# Editing a minibinder against a Gilvimarinus antitoxin-like protein

A tyrosine on a loop, offering both an aromatic ring and backbone groups for hydrogen bonding, is the landmark of this site. It belongs to the target, an antitoxin Xre/MbcA/ParS-like toxin-binding domain-containing protein from Gilvimarinus.

Target sequence: MNRAAENILTRWGISPSDQRLILGVPESENAYEEKGEYIIAIDDALKRLFENPKNIDQFMTMKNYNPPFCGLRPIDLLLSGDIRDFKKAWLAINAVARGHL

Starting 80-residue minibinder: MTKEERERRERVLELAGEGVEYMKENPDLIDSRALFAPFFGNIAGFLLEAAKSGSIEEIDEGWKELIENFDKLLKEIKEQ

Predicted structure:
């Protein structure tokens, strides 16, 4: 079953095993759906920041030394599976996309 | 301060100079608020982490990766 967030993670080049760590399993529907909404929102913010699909798809796997990533790839922050980390990642990326720091 | 710590700090200062030159060579980064802050923040964040730990080789490899990523992003922006 394809979901929008899983399709985005695949496009970002994220392995199926890491996708499960990031999103969890569908049996925890509220957490799974909330995490998916953050993934969709992050992808939307990246599309505002970049016009080139390659930059959009590679951003999450490039090491980022800005807070909150602090030398991790943005996707590594999401590997915790903690919704608070999804929010941190989204806030940081959205701020850049809007031209605010 | 140990000799290793001094050498690390000297390398970091050299790379800070290289970072300034990179920004000057890519004026689109300076002219765009949306691009300046994240690129400058990445440079500053890298150098702060590098000053804390790591061998010179590890620092140089990380810097190379950072600049390669910058080049990829900027090349595609310029080609849009």
């Amino acid at each position: 079953m394809n979901r929008a967030a899983e399709n985005i993670l695949t496009r970002w080049g994220i392995s199926p095993s890491d996708q499960r760590l990031i999103l969890g399993v569908p049996e925890s529907e509220n957490a799974y759906e909330e995490k998916g909404e953050y993934i969709i929102a992050i992808d939307d913010a990246l599309k505002r920041l970049f016009e080139n699909p390659k930059n959009i798809d590679q951003f999450m796997t490039m090491k980022n030394y800005n807070p909150p990533f602090c030398g991790l790839r943005p996707i590594d922050l999401l590997l915790s599976g903690d919704i608070r980390d999804f929010k941190k990642a989204w806030l940081a990326i959205n701020a850049v996309a809007r031209g605010h720091l | 301060m140990t000799k290793e710590e001094r050498e690390r700090r000297e390398r970091v200062l050299e790379l800070a100079g290289e970072g300034v030159e990179y920004m000057k060579e890519n004026p689109d980064l300076i002219d765009s608020r949306a691009l300046f802050a994240p690129f400058f923040g990445n440079i500053a964040g890298f150098l702060l982490e590098a000053a804390k730990s790591g061998s010179i080789e590890e620092i140089d490899e990380g810097w190379k990766e950072l600049i390669e990523n910058f080049d990829k992003l900027l090349k595609e922006i310029k080609e849009q």

The binder meets the target mainly through its third and fourth helices. Every structure here, and every gain, loss or tie in binding, is computed rather than measured. Each step edits the running best, initially the starting binder.

## Step 1

Q: Binder Arg33 (helix 3) grazes target Gly99, and binder Leu73 (helix 4) rests against target Phe50, Asn55 and Met62. If R33P and L73V were the only differences, would binding remain the same?

A: No, it is predicted to increase, and this becomes the running best. Pro33 makes no lasting contact and Val73 keeps only Met62, while binder Ile77 reaches Phe50. The smaller valine may let the helix settle, though neither edit is tested alone.

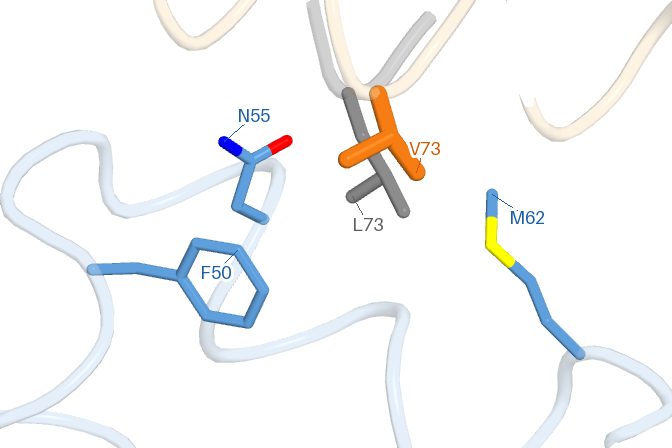
L73V, with the old side chain gray, the new one orange, and target Phe50, Asn55 and Met62 blue. Each close-up shows one of several predicted models, with close polar atoms joined by dashes; some don't hold up in repeat predictions, and the text doesn't count them.

## Step 2

Q: Binder Gly45 (helix 3) brushes target Tyr65, and binder Val73 touches target Met62. Would you keep the G45S, V73Y variant or drop it?

A: Drop it; predicted binding suffers badly. No reliable bound arrangement emerges. Tyrosine may be too bulky at position 73, but the serine could also contribute.

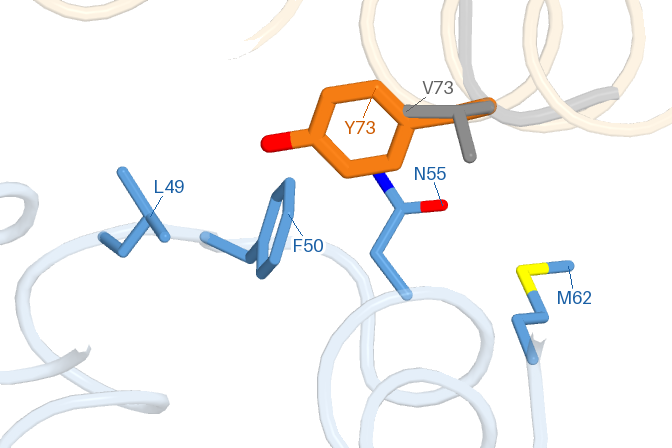
V73Y laid onto the earlier pose, beside target Phe50, Asn55 and Met62.

## Step 3

Q: Binder Pro38 (helix 3) touches target Val96 and has a backbone hydrogen bond with target Asn66. What happens to binding with P38F?

A: Predicted binding improves greatly, and the edit is carried forward. Phe38 lies against target Phe59, while binder Ala34 and Ala37 gain contacts along target Val96, Ala97 and Gly99. Burying a ring in this hydrophobic patch probably outweighs the lost hydrogen bond.

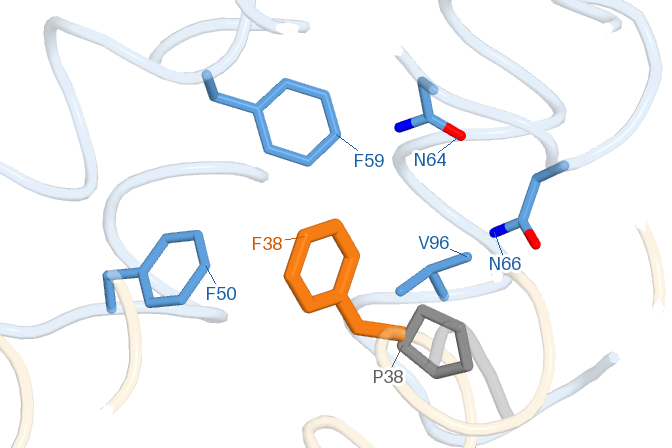
P38F among target Phe50, Phe59, Asn66 and Val96.

## Step 4

Q: Binder Asn42 (helix 3) has backbone-mediated hydrogen bonds with target Tyr65 and Asn66. Binder Glu79 (helix 4) hydrogen-bonds to target Asn52 and forms a salt bridge with target Lys54. What's the verdict on N42H with E79N?

A: Unfavourable, with much weaker predicted binding. The binder cannot be placed with confidence. Histidine may fit the loop poorly and asparagine lacks the charge for a salt bridge, so either could be responsible.

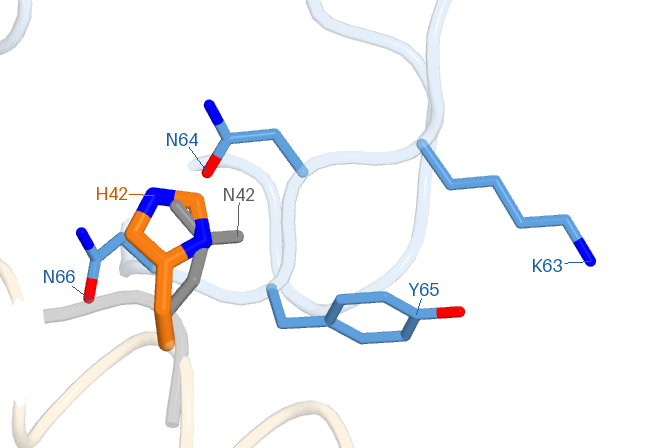
N42H beside target Asn64, Tyr65 and Asn66.

## Step 5

Q: On helix 4, binder Glu65 forms a salt bridge with target Lys63, and binder Asn69 touches target Met62. With only E65D and N69Q changed, would binding remain the same?

A: Yes, it is predicted to stay about level, so the running best stands. Asp65 loses the bridge, while Gln69 keeps Met62 and hydrogen-bonds to the Lys63 backbone. The loss and gain may cancel.

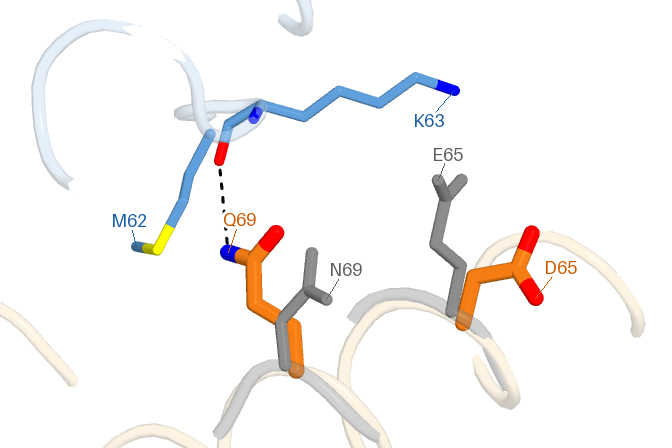
N69Q and E65D with target Met62 and Lys63.

## Step 6

Q: Binder Phe38 meets target Phe59. Binder Val73 touches target Phe50 and Met62 and has a backbone hydrogen bond with target Asn55. Would you keep F38Q with V73I?

A: Drop it; modelled binding suffers severely. Gln38 trades Phe59 for a backbone hydrogen bond with target Asn66, Ile73 loses Phe50, and the alanine contacts from step 3 vanish. Losing the ring is the likeliest cause, though isoleucine may share the blame.

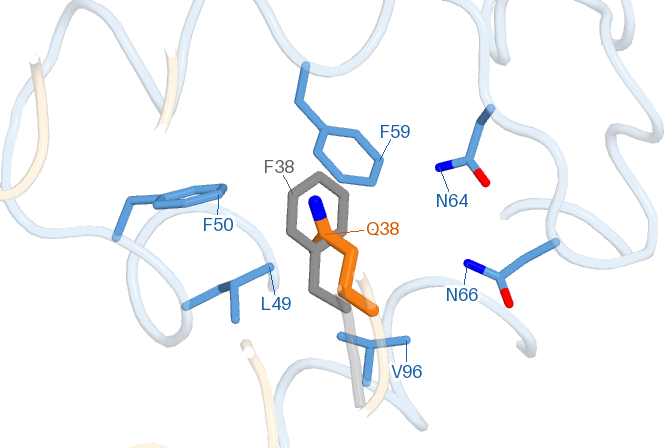
F38Q among target Phe50, Phe59, Asn66 and Val96.

## Step 7

Q: Binder Ala34 (helix 3) sits against target Ala97, and binder Glu65 pairs with target Lys63. What happens when the binder carries A34L and E65T?

A: Binding is expected to deteriorate sharply, and no dependable complex appears. Losing the salt bridge is tolerated in step 5, so crowding by leucine is the stronger suspect.

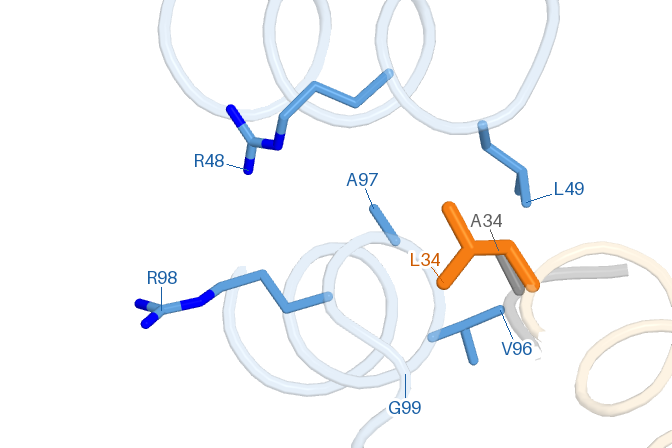
A34L near target Val96, Ala97 and Gly99.

## Step 8

Q: Binder Glu76 (helix 4) touches target Lys54 and hydrogen-bonds with target Asn52 and Asn55. What's the verdict on E76I?

A: Neutral. Predicted binding is about unchanged, and the edit is not adopted. Ile76 keeps the backbone bond with Asn52 and lies against all three residues, suggesting that a negative charge is dispensable here.

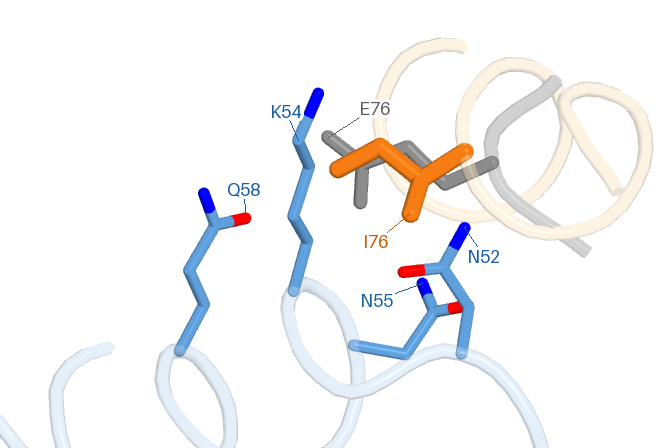
E76I with target Asn52, Lys54 and Asn55.

## Step 9

Q: Binder Glu76 and Glu79 both engage target Asn52 and Lys54. If E76D and E79P were the only differences from the running best, would binding hold steady?

A: No, it is predicted to fall steeply. The binder shifts: Asp76 reaches target Phe50 and Glu51, Pro79 makes only faint contact, and the alanine contacts from step 3 disappear. Proline removes the salt bridge to Lys54 and may also disturb the helix.

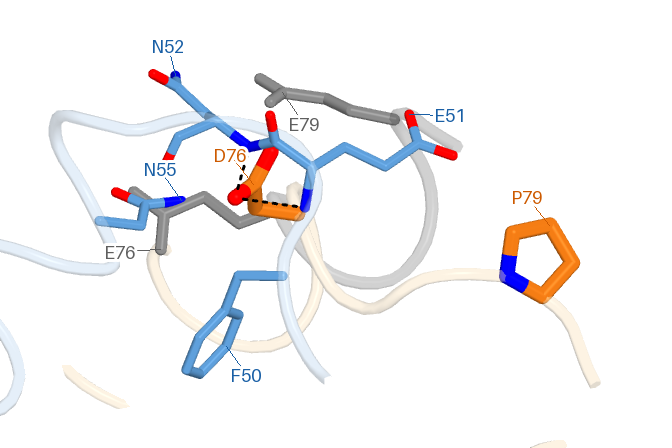
E76D and E79P near target Phe50, Glu51 and Asn52, with the old binder laid onto the new pose.

## Step 10

Q: Binder Asn42 bonds with target Tyr65 and Asn66, while binder Glu49 (helix 3) skims target Tyr65 and Cys70. Would you keep or drop N42H with E49R?

A: Drop it; computed binding suffers heavily. The binder's placement is uncertain, as in step 4. The shared histidine is suspect, although it is not tested alone.

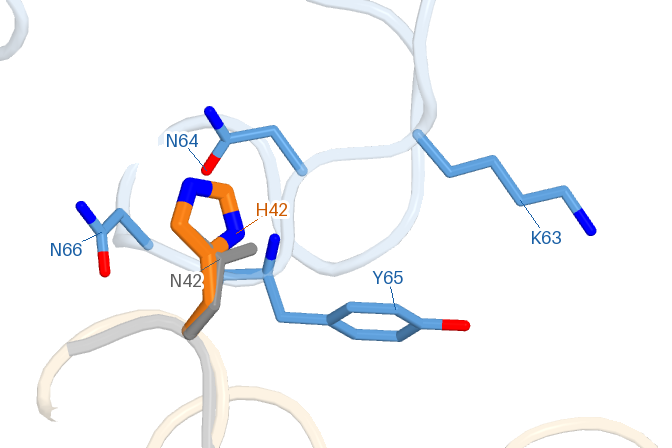
N42H laid onto the earlier pose, beside target Tyr65 and Asn66.

## Step 11

Q: Binder Glu79 bonds to target Asn52 and pairs with target Lys54. What happens to binding with E79K?

A: Predicted binding deteriorates greatly. Lys79 puts a positive charge near Lys54, and binder Lys72 and Glu76 lose hydrogen bonds to target Gln58 and Asn55. Attraction has probably turned into repulsion.

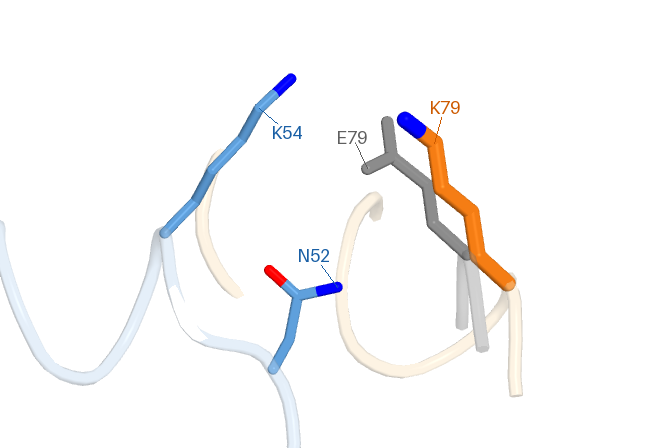
E79K with target Asn52 and Lys54.

## Step 12

Q: Binder Gly45 and Glu49 lightly touch target Tyr65, and Glu49 also grazes target Cys70. What's the verdict on G45S with E49K?

A: Unfavourable, with far weaker modelled binding. Ser45 presses on Tyr65 and Lys49 bonds to the Cys70 backbone. Binder Asn42 gains contacts, while binder Ala37, Lys72 and Val73 lose some. This mixed picture does not explain so large a drop.

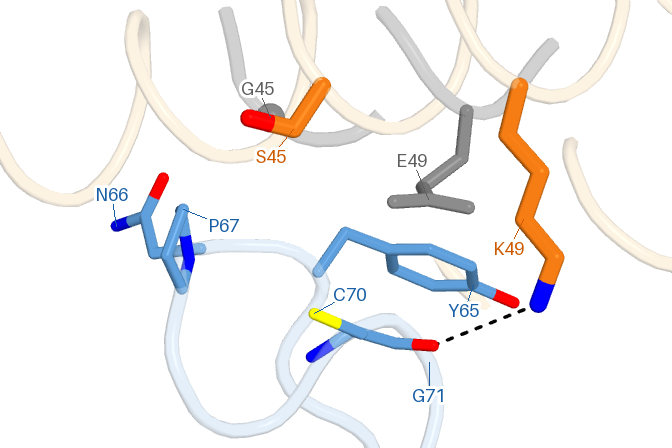
G45S and E49K beside target Tyr65 and Cys70.

## Step 13

Q: Binder Glu76 lies against target Lys54, bonding with target Asn52 and Asn55. If E76K were the only difference, would binding remain the same?

A: No, a large decrease is predicted, with no trustworthy bound structure. Since uncharged isoleucine is tolerated here, the likely trouble is a positive charge beside Lys54.

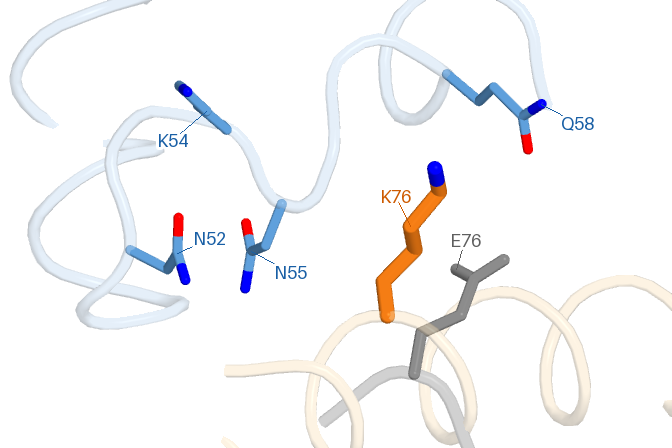
E76K near target Asn52, Lys54 and Asn55.

## Step 14

Q: Binder Glu49 skims target Tyr65 and Cys70, and binder Glu79 pairs with target Lys54. Would you keep the E49W, E79R variant?

A: Drop it; predicted binding suffers greatly. Trp49 finds no stable partner, and Arg79 sits near the like charge of Lys54. The repulsion inferred in step 11 would fit here too.

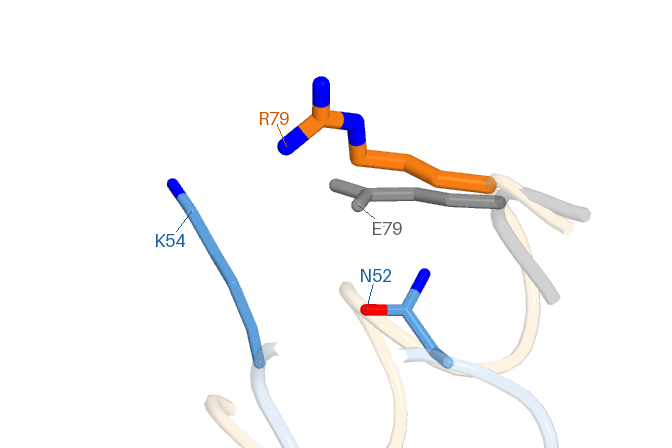
E79R with target Asn52 and Lys54.

## Step 15

Q: Binder Asn42 bonds to the backbone of target Tyr65, and binder Phe46 (helix 3) leans on that same residue. What happens with N42M and F46E?

A: Binding is predicted to deteriorate severely, leaving no convincing complex. Methionine lacks asparagine's amide and glutamate lacks phenylalanine's ring, so together they probably release the tyrosine loop.

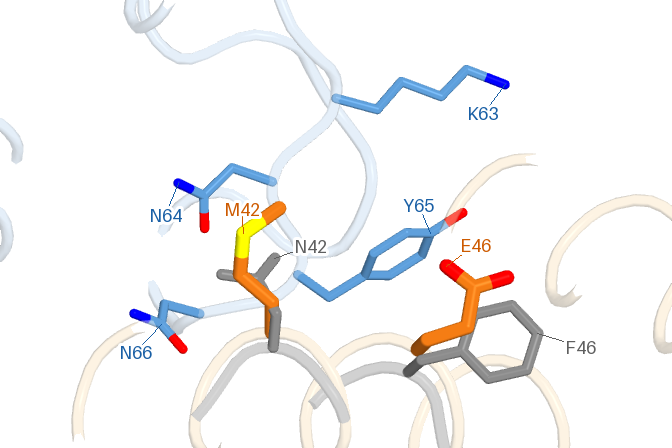
N42M and F46E laid onto the earlier pose, beside target Tyr65 and Asn66.

## Step 16

Q: Binder Phe36 (helix 3) just reaches target Leu101, and binder Glu49 brushes target Tyr65 and Cys70. What's the verdict on F36V with E49H?

A: Unfavourable: expected binding is much weaker. His49 settles against Tyr65, Val36 has no lasting target contact, and the alanine contacts from step 3 are lost. Phe36 may support the binder's own fold, but the contacts leave the cause open.

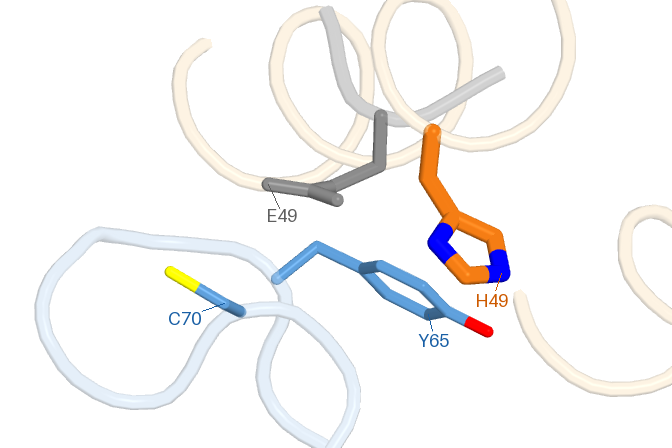
E49H with target Tyr65 and Cys70.

## Step 17

Q: Binder Gly54, in a loop, has no regular target contact, while binder Glu76 engages target Asn52, Lys54 and Asn55. With only G54M and E76N changed, would binding remain the same?

A: No, it is predicted to increase, giving a new running best. Asn76 keeps the hydrogen bonds and nestles against all three residues, while binder Met54 only grazes target Tyr65. A compact amide may suit this polar patch, though the two edits cannot be separated.

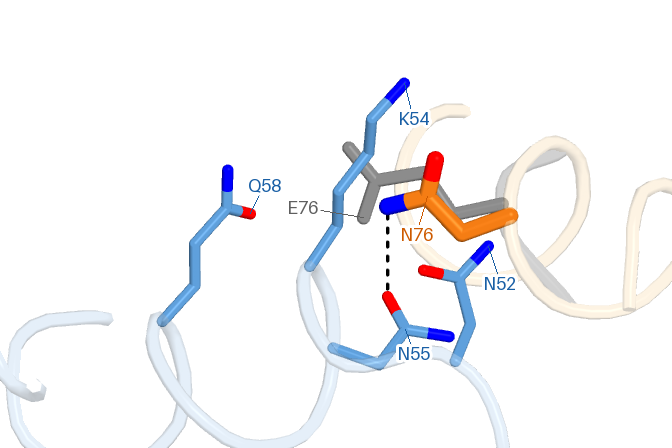
E76N with target Asn52, Lys54 and Asn55.

## Step 18

Q: Binder Asn42 bonds with target Tyr65 and Asn66, and binder Glu49 now rests on target Cys70. Would you keep N42D with E49G?

A: Drop it; predicted binding suffers. Asp42 holds Tyr65 but loses the Asn66 bond, Gly49 leaves Cys70, and binder Phe38 loses contact with target Val96. These losses, or glycine loosening the helix, may account for the decline.

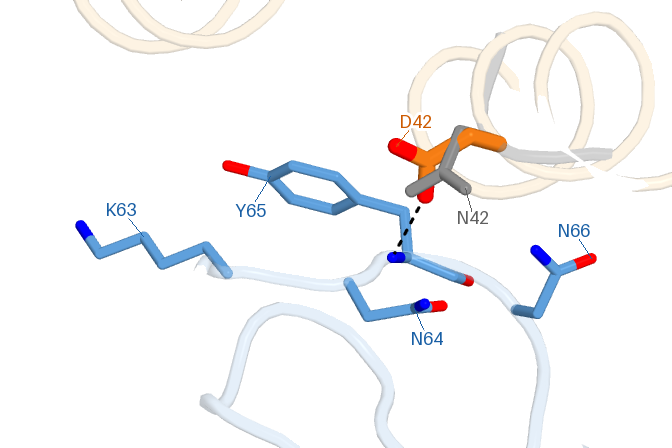
N42D beside target Asn64, Tyr65 and Asn66.

## Step 19

Q: On helix 4, binder Leu66 contacts target Tyr65, and binder Lys72 brushes target Asn55. What happens when the binder carries L66I and K72Y?

A: Modelled binding deteriorates, so the running best stands. Ile66 still meets Tyr65, and Tyr72 lies against target Gln58. The contacts offer no clear explanation.

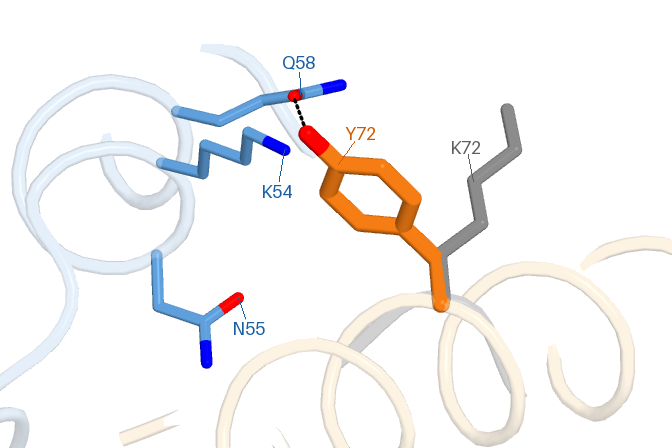
K72Y near target Lys54, Asn55 and Gln58.

## What this target wants

The best design comes from step 17 and carries R33P, P38F, G54M, L73V and E76N. Its predicted binding is far better than the starting binder's, and its interface is modelled with confidence.

Final sequence: MTKEERERRERVLELAGEGVEYMKENPDLIDSPALFAFFFGNIAGFLLEAAKSMSIEEIDEGWKELIENFDKVLKNIKEQ

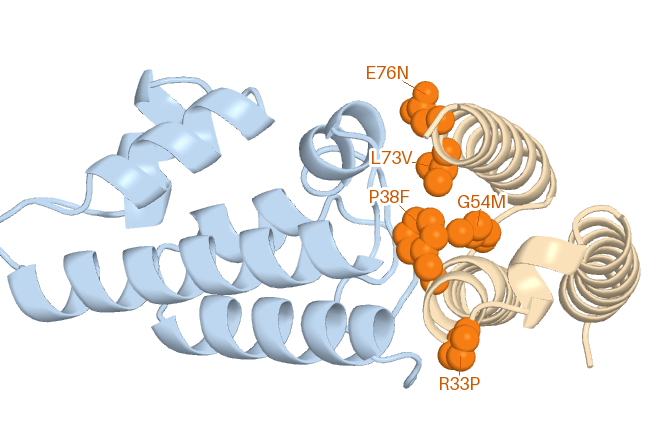
The final complex, with the target pale blue, the binder pale orange and side chains that differ from the start as orange spheres.

On binder helix 3, the predictions favor an aromatic ring at position 38, facing target Phe50, Phe59 and Val96, with small alanines at 34 and 37. Around target Tyr65, they favor keeping binder Asn42 for hydrogen bonds and binder Phe46 and Leu66 for hydrophobic packing. Every variant that replaces binder Asn42, Gly45 or Glu49 fares worse, though always with two edits at once.

On binder helix 4, they favor a compact hydrophobic residue at 73, which joins binder Ile77 against target Phe50. Position 76 accepts glutamate or isoleucine and holds asparagine in the best design. Glutamate remains the choice at 79, although its salt bridge is not among the final design's steady contacts.

The clearest thing to avoid is positive charge at binder position 76 or 79, beside target Lys54. Paired edits also caution against leucine's bulk at 34, a large ring at 73 and proline at 79.